User: One arginine stands out at this site: it sits on a target helix, offering positive charge beside a largely greasy surface. The target is PTS sugar transporter subunit IIA from Lactobacillus, and the binder is a nanobody. Both are numbered sequentially along the chains below.
Target sequence: MKIEEEYLRVKISKFSELKDCVINLTRKLEPSLSREEILADIKKRDEMGDGLVSTSILIIHVIDQKIKQDTIFYITLENKISYFSVSEKNDYQLAKVILLVINPKHNLTSANHLMNFIKNK
Starting nanobody, the first running best: QVQLQESGGGLVQAGGSLRLSCAASGNSISGYSMGWYRQAPGKERELVASITIDNLALYADSVKGRFTISRDNAKNTVYLQMNSLKPEDTAVYYCAAVRGGDIYRALDNPSGWDYWGQGTQVTVSS

Structure prediction before any mutation:
Amino acid sequence: MKIEEEYLRVKISKFSELKDCVINLTRKLEPSLSREEILADIKKRDEMGDGLVSTSILIIHVIDQKIKQDTIFYITLENKISYFSVSEKNDYQLAKVILLVINPKHNLTSANHLMNFIKNK
Amino acid sequence: QVQLQESGGGLVQAGGSLRLSCAASGNSISGYSMGWYRQAPGKERELVASITIDNLALYADSVKGRFTISRDNAKNTVYLQMNSLKPEDTAVYYCAAVRGGDIYRALDNPSGWDYWGQGTQVTVSS
Repeated sequence: MKIEEEYLRVKISKFSELKDCVINLTRKLEPSLSREEILADIKKRDEMGDGLVSTSILIIHVIDQKIKQDTIFYITLENKISYFSVSEKNDYQLAKVILLVINPKHNLTSANHLMNFIKNK
Repeated sequence: QVQLQESGGGLVQAGGSLRLSCAASGNSISGYSMGWYRQAPGKERELVASITIDNLALYADSVKGRFTISRDNAKNTVYLQMNSLKPEDTAVYYCAAVRGGDIYRALDNPSGWDYWGQGTQVTVSS
């Protein structure tokens, strides 16, 4: 299965708007998933630890067997937004978000640009 | 606690193939992200490949298209299939594990991995 990789720039001011952005991107990709199912998927995965990569980069996971097209969204935030990390028990200013929308039953190929996106400012 | 043991290294001619195995004991790897590092003489240890708890594979540019990481949770084992080997691939290869949620911090910092194997030598002759 070939994974799709897409780059976005978004203008949002707070985390609740990021959640709406994530839901909208996911539903456009996979209309069979409801808002409630997407939020539940994210919450379930976050119980293994949030996806905080550094002080400014967060990975959000939507893991669901309904996903037909595995996709990674590389999201640059035009303005930093506040994020509270439960695992680190601290507040951070996010500049980048990586949204993983993947089916756990698929054989995934490499995510060629993920490492580069994490390392670049 | 997880203990990791690599195997499958050896001497191979350029263009050849090897398959490395990393057998885990002491705990199930199903909750862990796994990685392969390598270290050539006089060089720093570098990430070669990793596979997340969500089965997403990540590769160094130098091995992309030639190496494939996979995991078998039922056998508690991680593999590195190495094809089209080059003399530059000569190194000691190390298996590493980190809790699933911590993998992304480990990608930036090799000291972020919780467990390491003792390594297996791969030598590619020209």
What faces that arginine, and how are effects judged?

Advisor: It is the target's R45, and the binder's D54, in CDR2, forms a salt bridge with it. CDR2 also lies along the target's strand residues, while CDR3 reaches the target's loops. Each effect comes from comparing a prediction model's scores for the interfaces; the structures are computed too, and nothing here is measured.

User: Take R105W, in CDR3. The binder's R105 forms salt bridges with the target's D50 and E88, and its side chain hydrogen-bonds to the backbone of the target's L52. Does the R105W mutant bind the target less well than the running best?

Advisor: Yes, less well, by prediction. The model finds no reliable placement for W105, so no new contacts can be read. Tryptophan is neutral, so it probably cannot replace arginine's charge pairing with two acids. The starting design stays the running best.

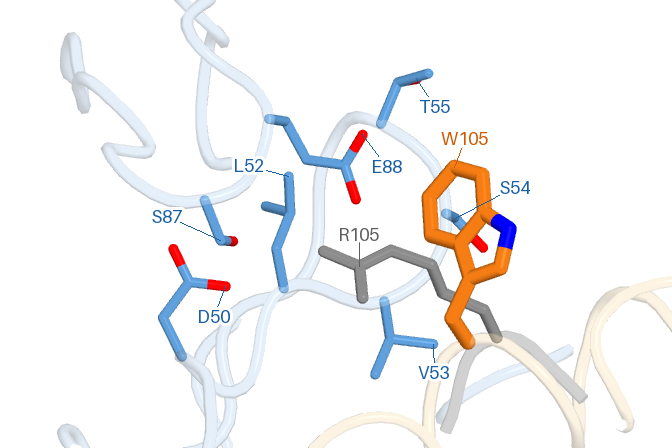
R105W, with the old side chain in gray, the new one in orange and the target's D50, L52, V53, S54, T55, S87 and E88 in blue. The close-ups each come from a single predicted structure, whose polar contacts are dashed; some don't hold up in repeat predictions, and the text doesn't count them.

User: Nearby in CDR3, D102 has no lasting contact with the target. Is D102W tolerated without loss of affinity?

Advisor: Yes, and predicted affinity even improves. W102 packs against the target's G49 and S87, probably because its large aromatic side chain offers surface that aspartate lacks. Elsewhere, the binder's N55 gains a hydrogen bond to the target's N107, Y59 now packs on T109, and the backbone bond of A57 shifts from the target's A111 to L108. This mutant becomes the running best, so W102 is carried forward.

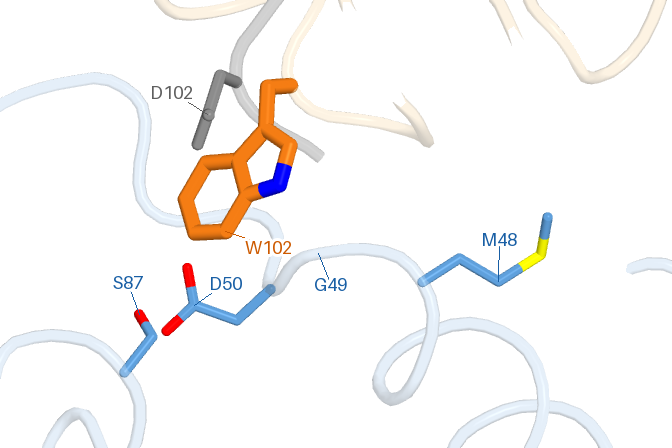
D102W beside the target's M48, G49, D50 and S87.

User: Now a triple mutant in CDR2: D54N, L56T and A57P. D54 pairs with the target's R45 and also packs on I63; L56 packs on the target's L108, T109 and S110; the backbone of A57 bonds with that of L108 and S110. Briefly: these mutations and binding?

Advisor: Predicted to impair it, by a large margin. No trustworthy pose emerges for the three new residues. Together they remove a negative charge, shorten a greasy side chain and put proline where the backbone was bonding, which plausibly hurts, but their shares cannot be separated. The running best is unchanged.

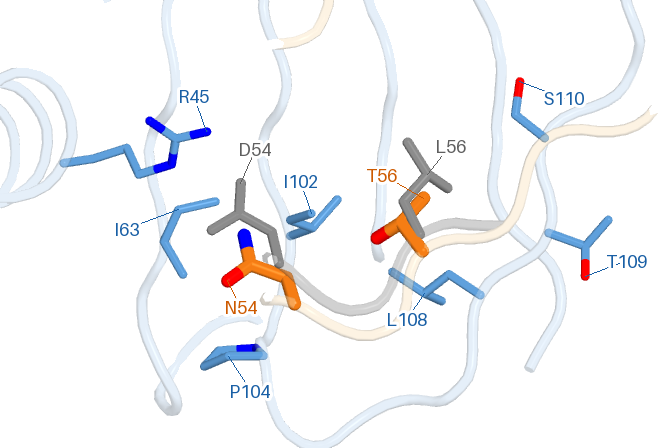
D54N and L56T, laid onto the earlier design's pose, near the target's R45, I63, I102, P104, L108, T109 and S110.

User: Another triple: D54P, G101Y and L107M. D54 has the R45 salt bridge, G101 a backbone-to-backbone hydrogen bond with the target's M48, and L107 only a light touch on M115 and I118. Is it true, as my colleague thinks, that this mutant binds more poorly than the running best?

Advisor: Yes, your colleague is right, as far as the prediction goes. P54 packs on the target's I63 and I102, Y101 on R45, M48 and H61, and M107 on M115. Yet the salt bridge is gone, as are the N55 bond to the target's N107 and the packing of Y104 on L114. Losing the charge pair may outweigh the added packing, though three mutations came together. The running best stays.

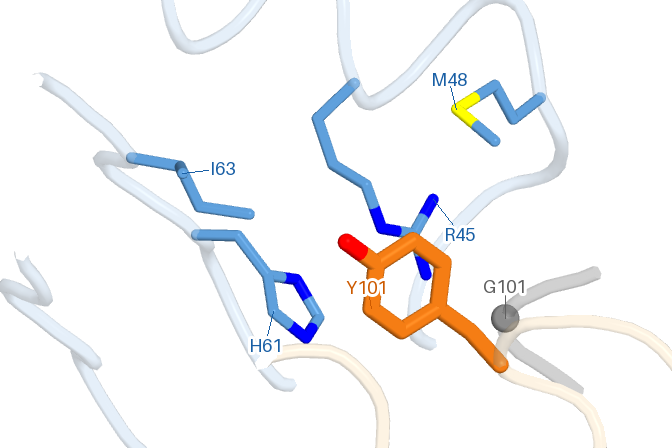
G101Y near the target's R45, M48, H61 and I63.

User: Y104, in CDR3, packs on the target's V53, I59 and L114. Does the Y104L mutant bind less well than the running best?

Advisor: Yes, it is predicted to bind less well. L104 keeps only V53. Leucine is smaller and has no aromatic ring, so it probably covers less of this greasy patch. The binder's I51 and A57 do gain packing on the target's L108, evidently without making up the difference. The mutation is not kept.

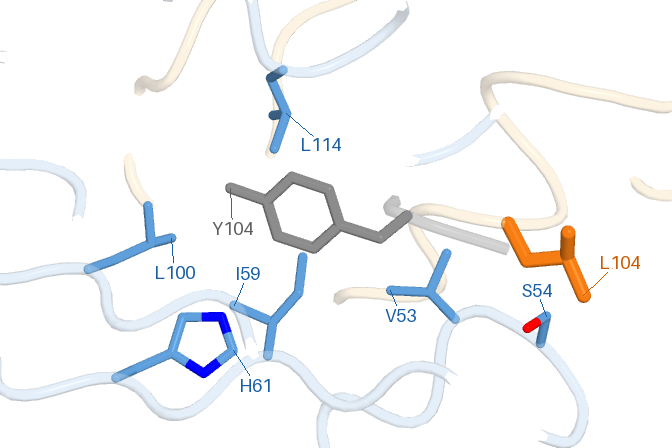
Y104L near the target's V53, S54, I59, H61, L100 and L114.

User: L56F with W102R, then. L56 packs on the target's L108, T109 and S110; W102 on G49 and S87. Is this pair tolerated without loss of affinity?

Advisor: No, predicted affinity is lost. F56 reaches a broad greasy set on the target, I3, I72, L100, I102, A111 and L114, while R102 holds no lasting contact. The backbone bond between G101 and the target's M48 disappears too. Swapping an aromatic residue for a charged one at 102 may be the cost, but the pair does not isolate it. The running best stands.

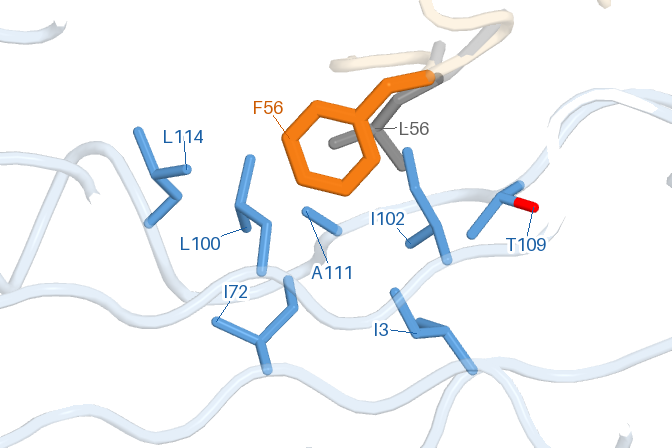
L56F near the target's I3, I72, L100, I102, T109, A111 and L114.

User: Next, D54S, L58I and L107G. D54 pairs with the target's R45, L58 grazes S110, and L107 grazes M115 and I118. Briefly: these mutations and binding?

Advisor: Predicted to impair it, again by a large margin. The model settles on no dependable pose, so the new contacts are unknown. Serine has no charge to offer R45, which is one plausible cause; the other two mutations cannot be ruled out. Nothing is carried forward.

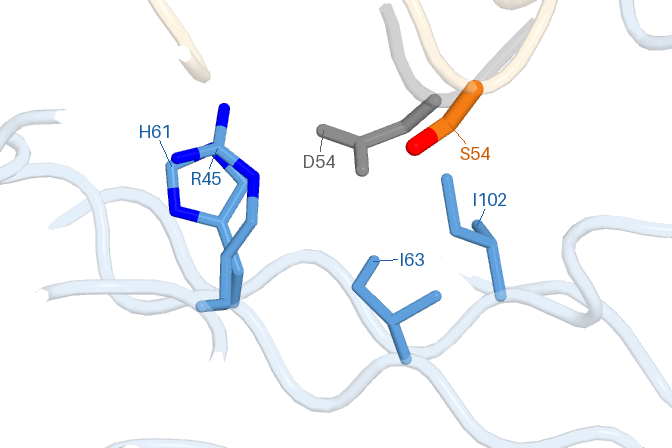
D54S, laid onto the earlier design's pose, near the target's R45, H61, I63 and I102.

User: What about Y104F with W113Y? Y104 packs on the target's V53, I59 and L114, while W113 has no lasting target contact. My colleague expects poorer binding than the running best. Your opinion?

Advisor: Your colleague is right, and the predicted loss is large. F104 lands elsewhere, packing on the target's S54, T55, E88 and Y92, with a backbone bond to L52. N55 loses its hydrogen bonds to the target's N107 and the backbone of H106. Y113 still touches nothing lastingly. The contacts show a shifted interface, but not which mutation shifts it. The running best remains.

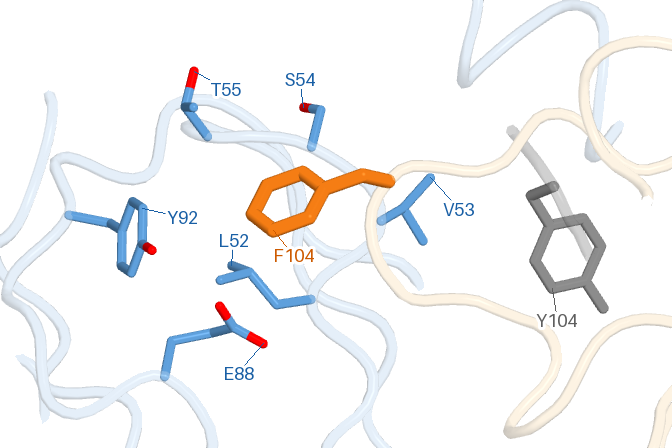
Y104F, with the old binder laid onto the new pose, near the target's L52, V53, S54, T55, E88 and Y92.

User: And Y104F in other company, with S33T and W102Q? S33, in CDR1, has no lasting target contact; Y104 and W102 pack as before. Does this mutant bind less well than the running best?

Advisor: Yes, much less well, by prediction. Here F104 keeps V53, I59 and L114 and adds the target's I118. Q102 hydrogen-bonds to S87 and to the backbone of D50, and T33 touches nothing lastingly. R105 loses its bond to the backbone of the target's L52, which may contribute, but the contacts do not fully explain so large a drop. The mutant is set aside.

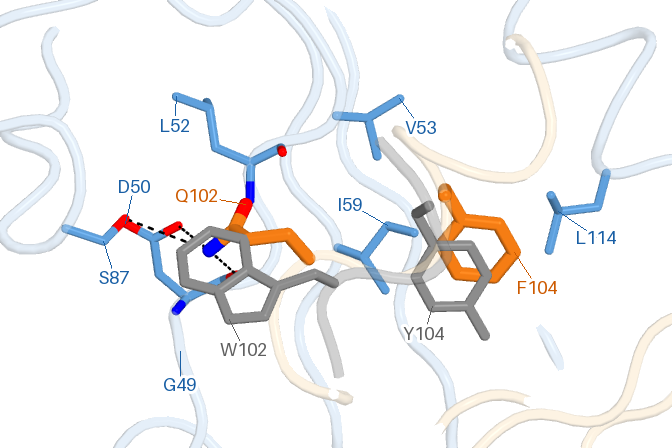
Y104F and W102Q near the target's G49, D50, L52, V53, I59, S87 and L114.

User: D108, in CDR3, forms a salt bridge with the target's K119. Is D108S tolerated without loss of affinity?

Advisor: Yes, tolerated, with predicted affinity about unchanged. S108 only brushes the target's V53 and I118. The binder's I51 and N55 gain packing on L108, while N55 loses its bond to N107. Those gains may offset the lost charge pair. With no clear advantage, the running best keeps D108.

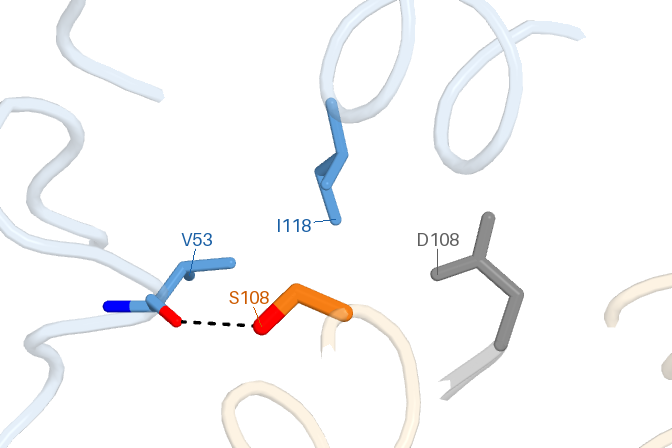
D108S, with the old binder laid onto the new pose, near the target's V53 and I118.

User: Now L56I alone, where L56 packs on the target's L108, T109 and S110. Briefly: L56I and binding?

Advisor: Little or no predicted effect. I56 packs on the target's L100 and I102 instead, and L58 gains L114 and M115, while Y104 loses L114. Isoleucine is as greasy as leucine and similar in size, which probably explains the tolerance. The running best keeps L56.

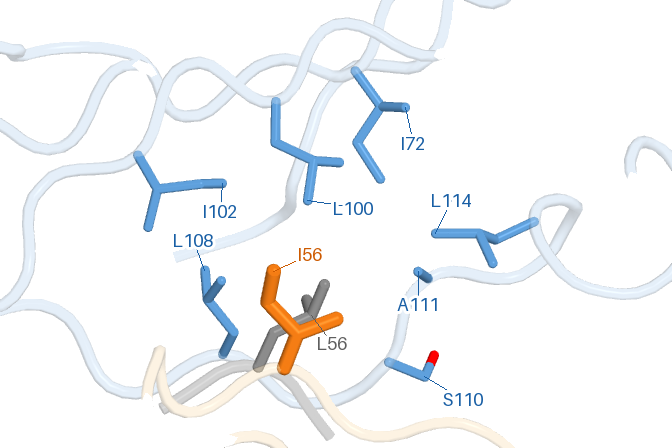
L56I near the target's I72, L100, I102, L108, S110, A111 and L114.

User: L58I with D108S: L58 just grazes the target's S110, and D108 pairs with K119. Is it true, as my colleague thinks, that this mutant binds more poorly than the running best?

Advisor: No, it is predicted to bind more strongly. I58 packs on the target's M115, S108 again only brushes V53 and I118, and I51, N55 and A57 all pack on L108. Since D108S alone changes little, the gain points to I58, or to the two together. This is the new running best, carrying W102, I58 and S108.

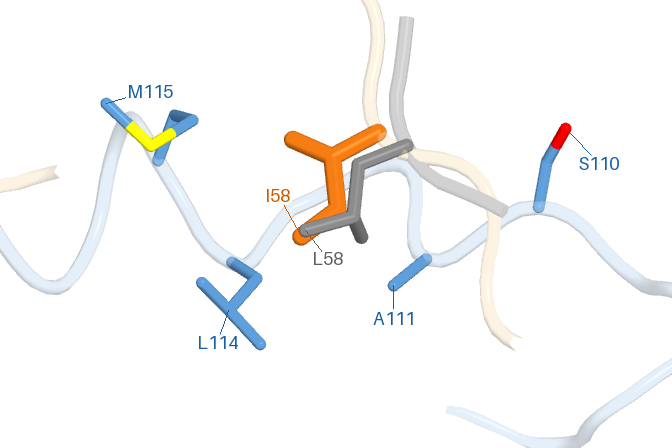
L58I near the target's S110, A111, L114 and M115.

User: On that design, L56 packs on the target's L100, and D114, in CDR3, has no lasting contact. Does the L56I and D114N mutant bind less well than the running best?

Advisor: Yes, less well, by prediction. I56 holds L100 and adds I102; N114 still touches nothing lastingly. Y104 loses its packing on L100, but I58 gains L114, so the contacts do not explain the result. L56I alone was neutral in the earlier design, which casts some suspicion on D114N without proving it. Neither mutation is kept.

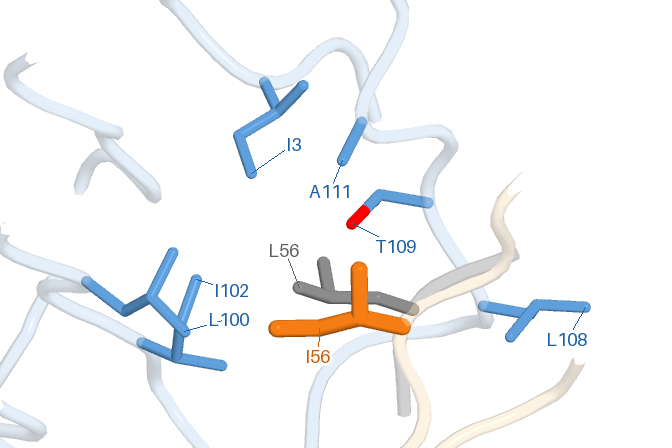
L56I near the target's I3, L100, I102, L108, T109 and A111.

User: L107 now packs on the target's M115. Is L107I tolerated without loss of affinity?

Advisor: No, predicted affinity is lost. I107 has no lasting target contact, although L56 gains I72 and A111. Isoleucine is just as greasy, so the difference probably lies in its shape, which seems not to reach M115 here. L107 stays.

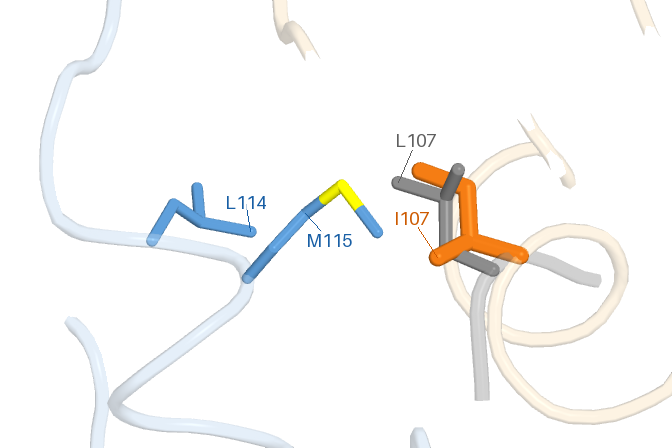
L107I near the target's L114 and M115.

User: Consider G31L in CDR1, L56I in CDR2 and I103G in CDR3. L56 packs on the target's L100; G31 and I103 have no lasting contacts. Briefly: these mutations and binding?

Advisor: Predicted to improve it. I56 packs on the target's L100, I102 and A111, while L31 and G103 touch nothing lastingly. A57 gains packing on S110 and S108 on V53, though Y104 loses H61. The wider greasy contact of I56 may help, but no single mutation can take the credit. All three enter the running best.

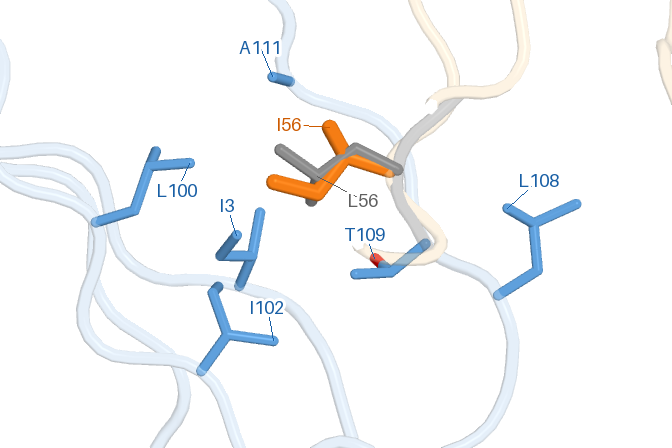
L56I near the target's I3, L100, I102, L108, T109 and A111.

User: Which design is best overall, and how does it compare with the start?

Advisor: That last mutant, which combines G31L, L56I, L58I, D102W, I103G and D108S. It is predicted to bind far better than the starting design, through a confidently modelled interface.
Final nanobody: QVQLQESGGGLVQAGGSLRLSCAASGNSISLYSMGWYRQAPGKERELVASITIDNIAIYADSVKGRFTISRDNAKNTVYLQMNSLKPEDTAVYYCAAVRGGWGYRALSNPSGWDYWGQGTQVTVSS

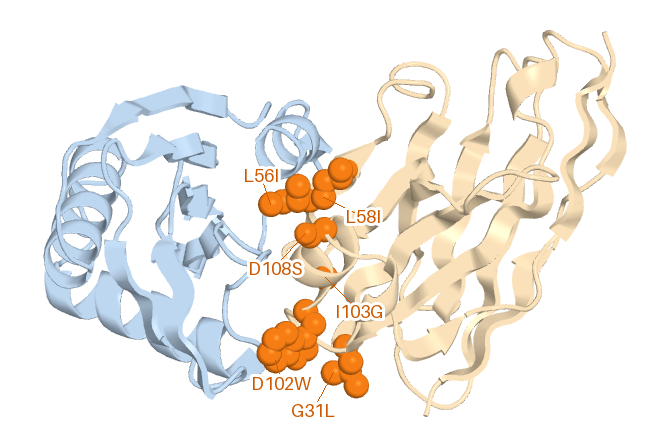
The whole final complex, with the target in pale blue, the binder in pale orange and the side chains that differ from the start as orange spheres.

User: So what does this target want from a binder?

Advisor: The predictions favor charge at two points. At 105, arginine suits the target's acids D50 and E88, and neutral tryptophan does not. At 54, aspartate suits the target's R45; asparagine, proline and serine all appear in losing mutants, though never alone.

Between them, the predictions favor greasy and aromatic side chains. Tyrosine at 104 covers the target's I59, L100 and L114; leucine is worse there, and phenylalanine occurs only in losing combinations. Tryptophan at 102 gains G49, while arginine and glutamine there also lose, in company. Leucine at 107 suits M115 better than isoleucine does; methionine and glycine were tried only in losing groups.

In CDR2, isoleucine at 58 looks favorable beside M115. At 56, leucine and isoleucine both serve against L100 and its neighbors, while threonine and phenylalanine appear only in losing mixtures. The backbone at 57 bonds with the target's strand, so proline is a risk there, though untested alone. Serine at 108 is acceptable.

What to avoid, then, is giving up the charge pairs or shrinking the greasy contacts. Extra contacts alone are no guarantee: several losing mutants gain some. Whether any of these designs really binds remains unknown.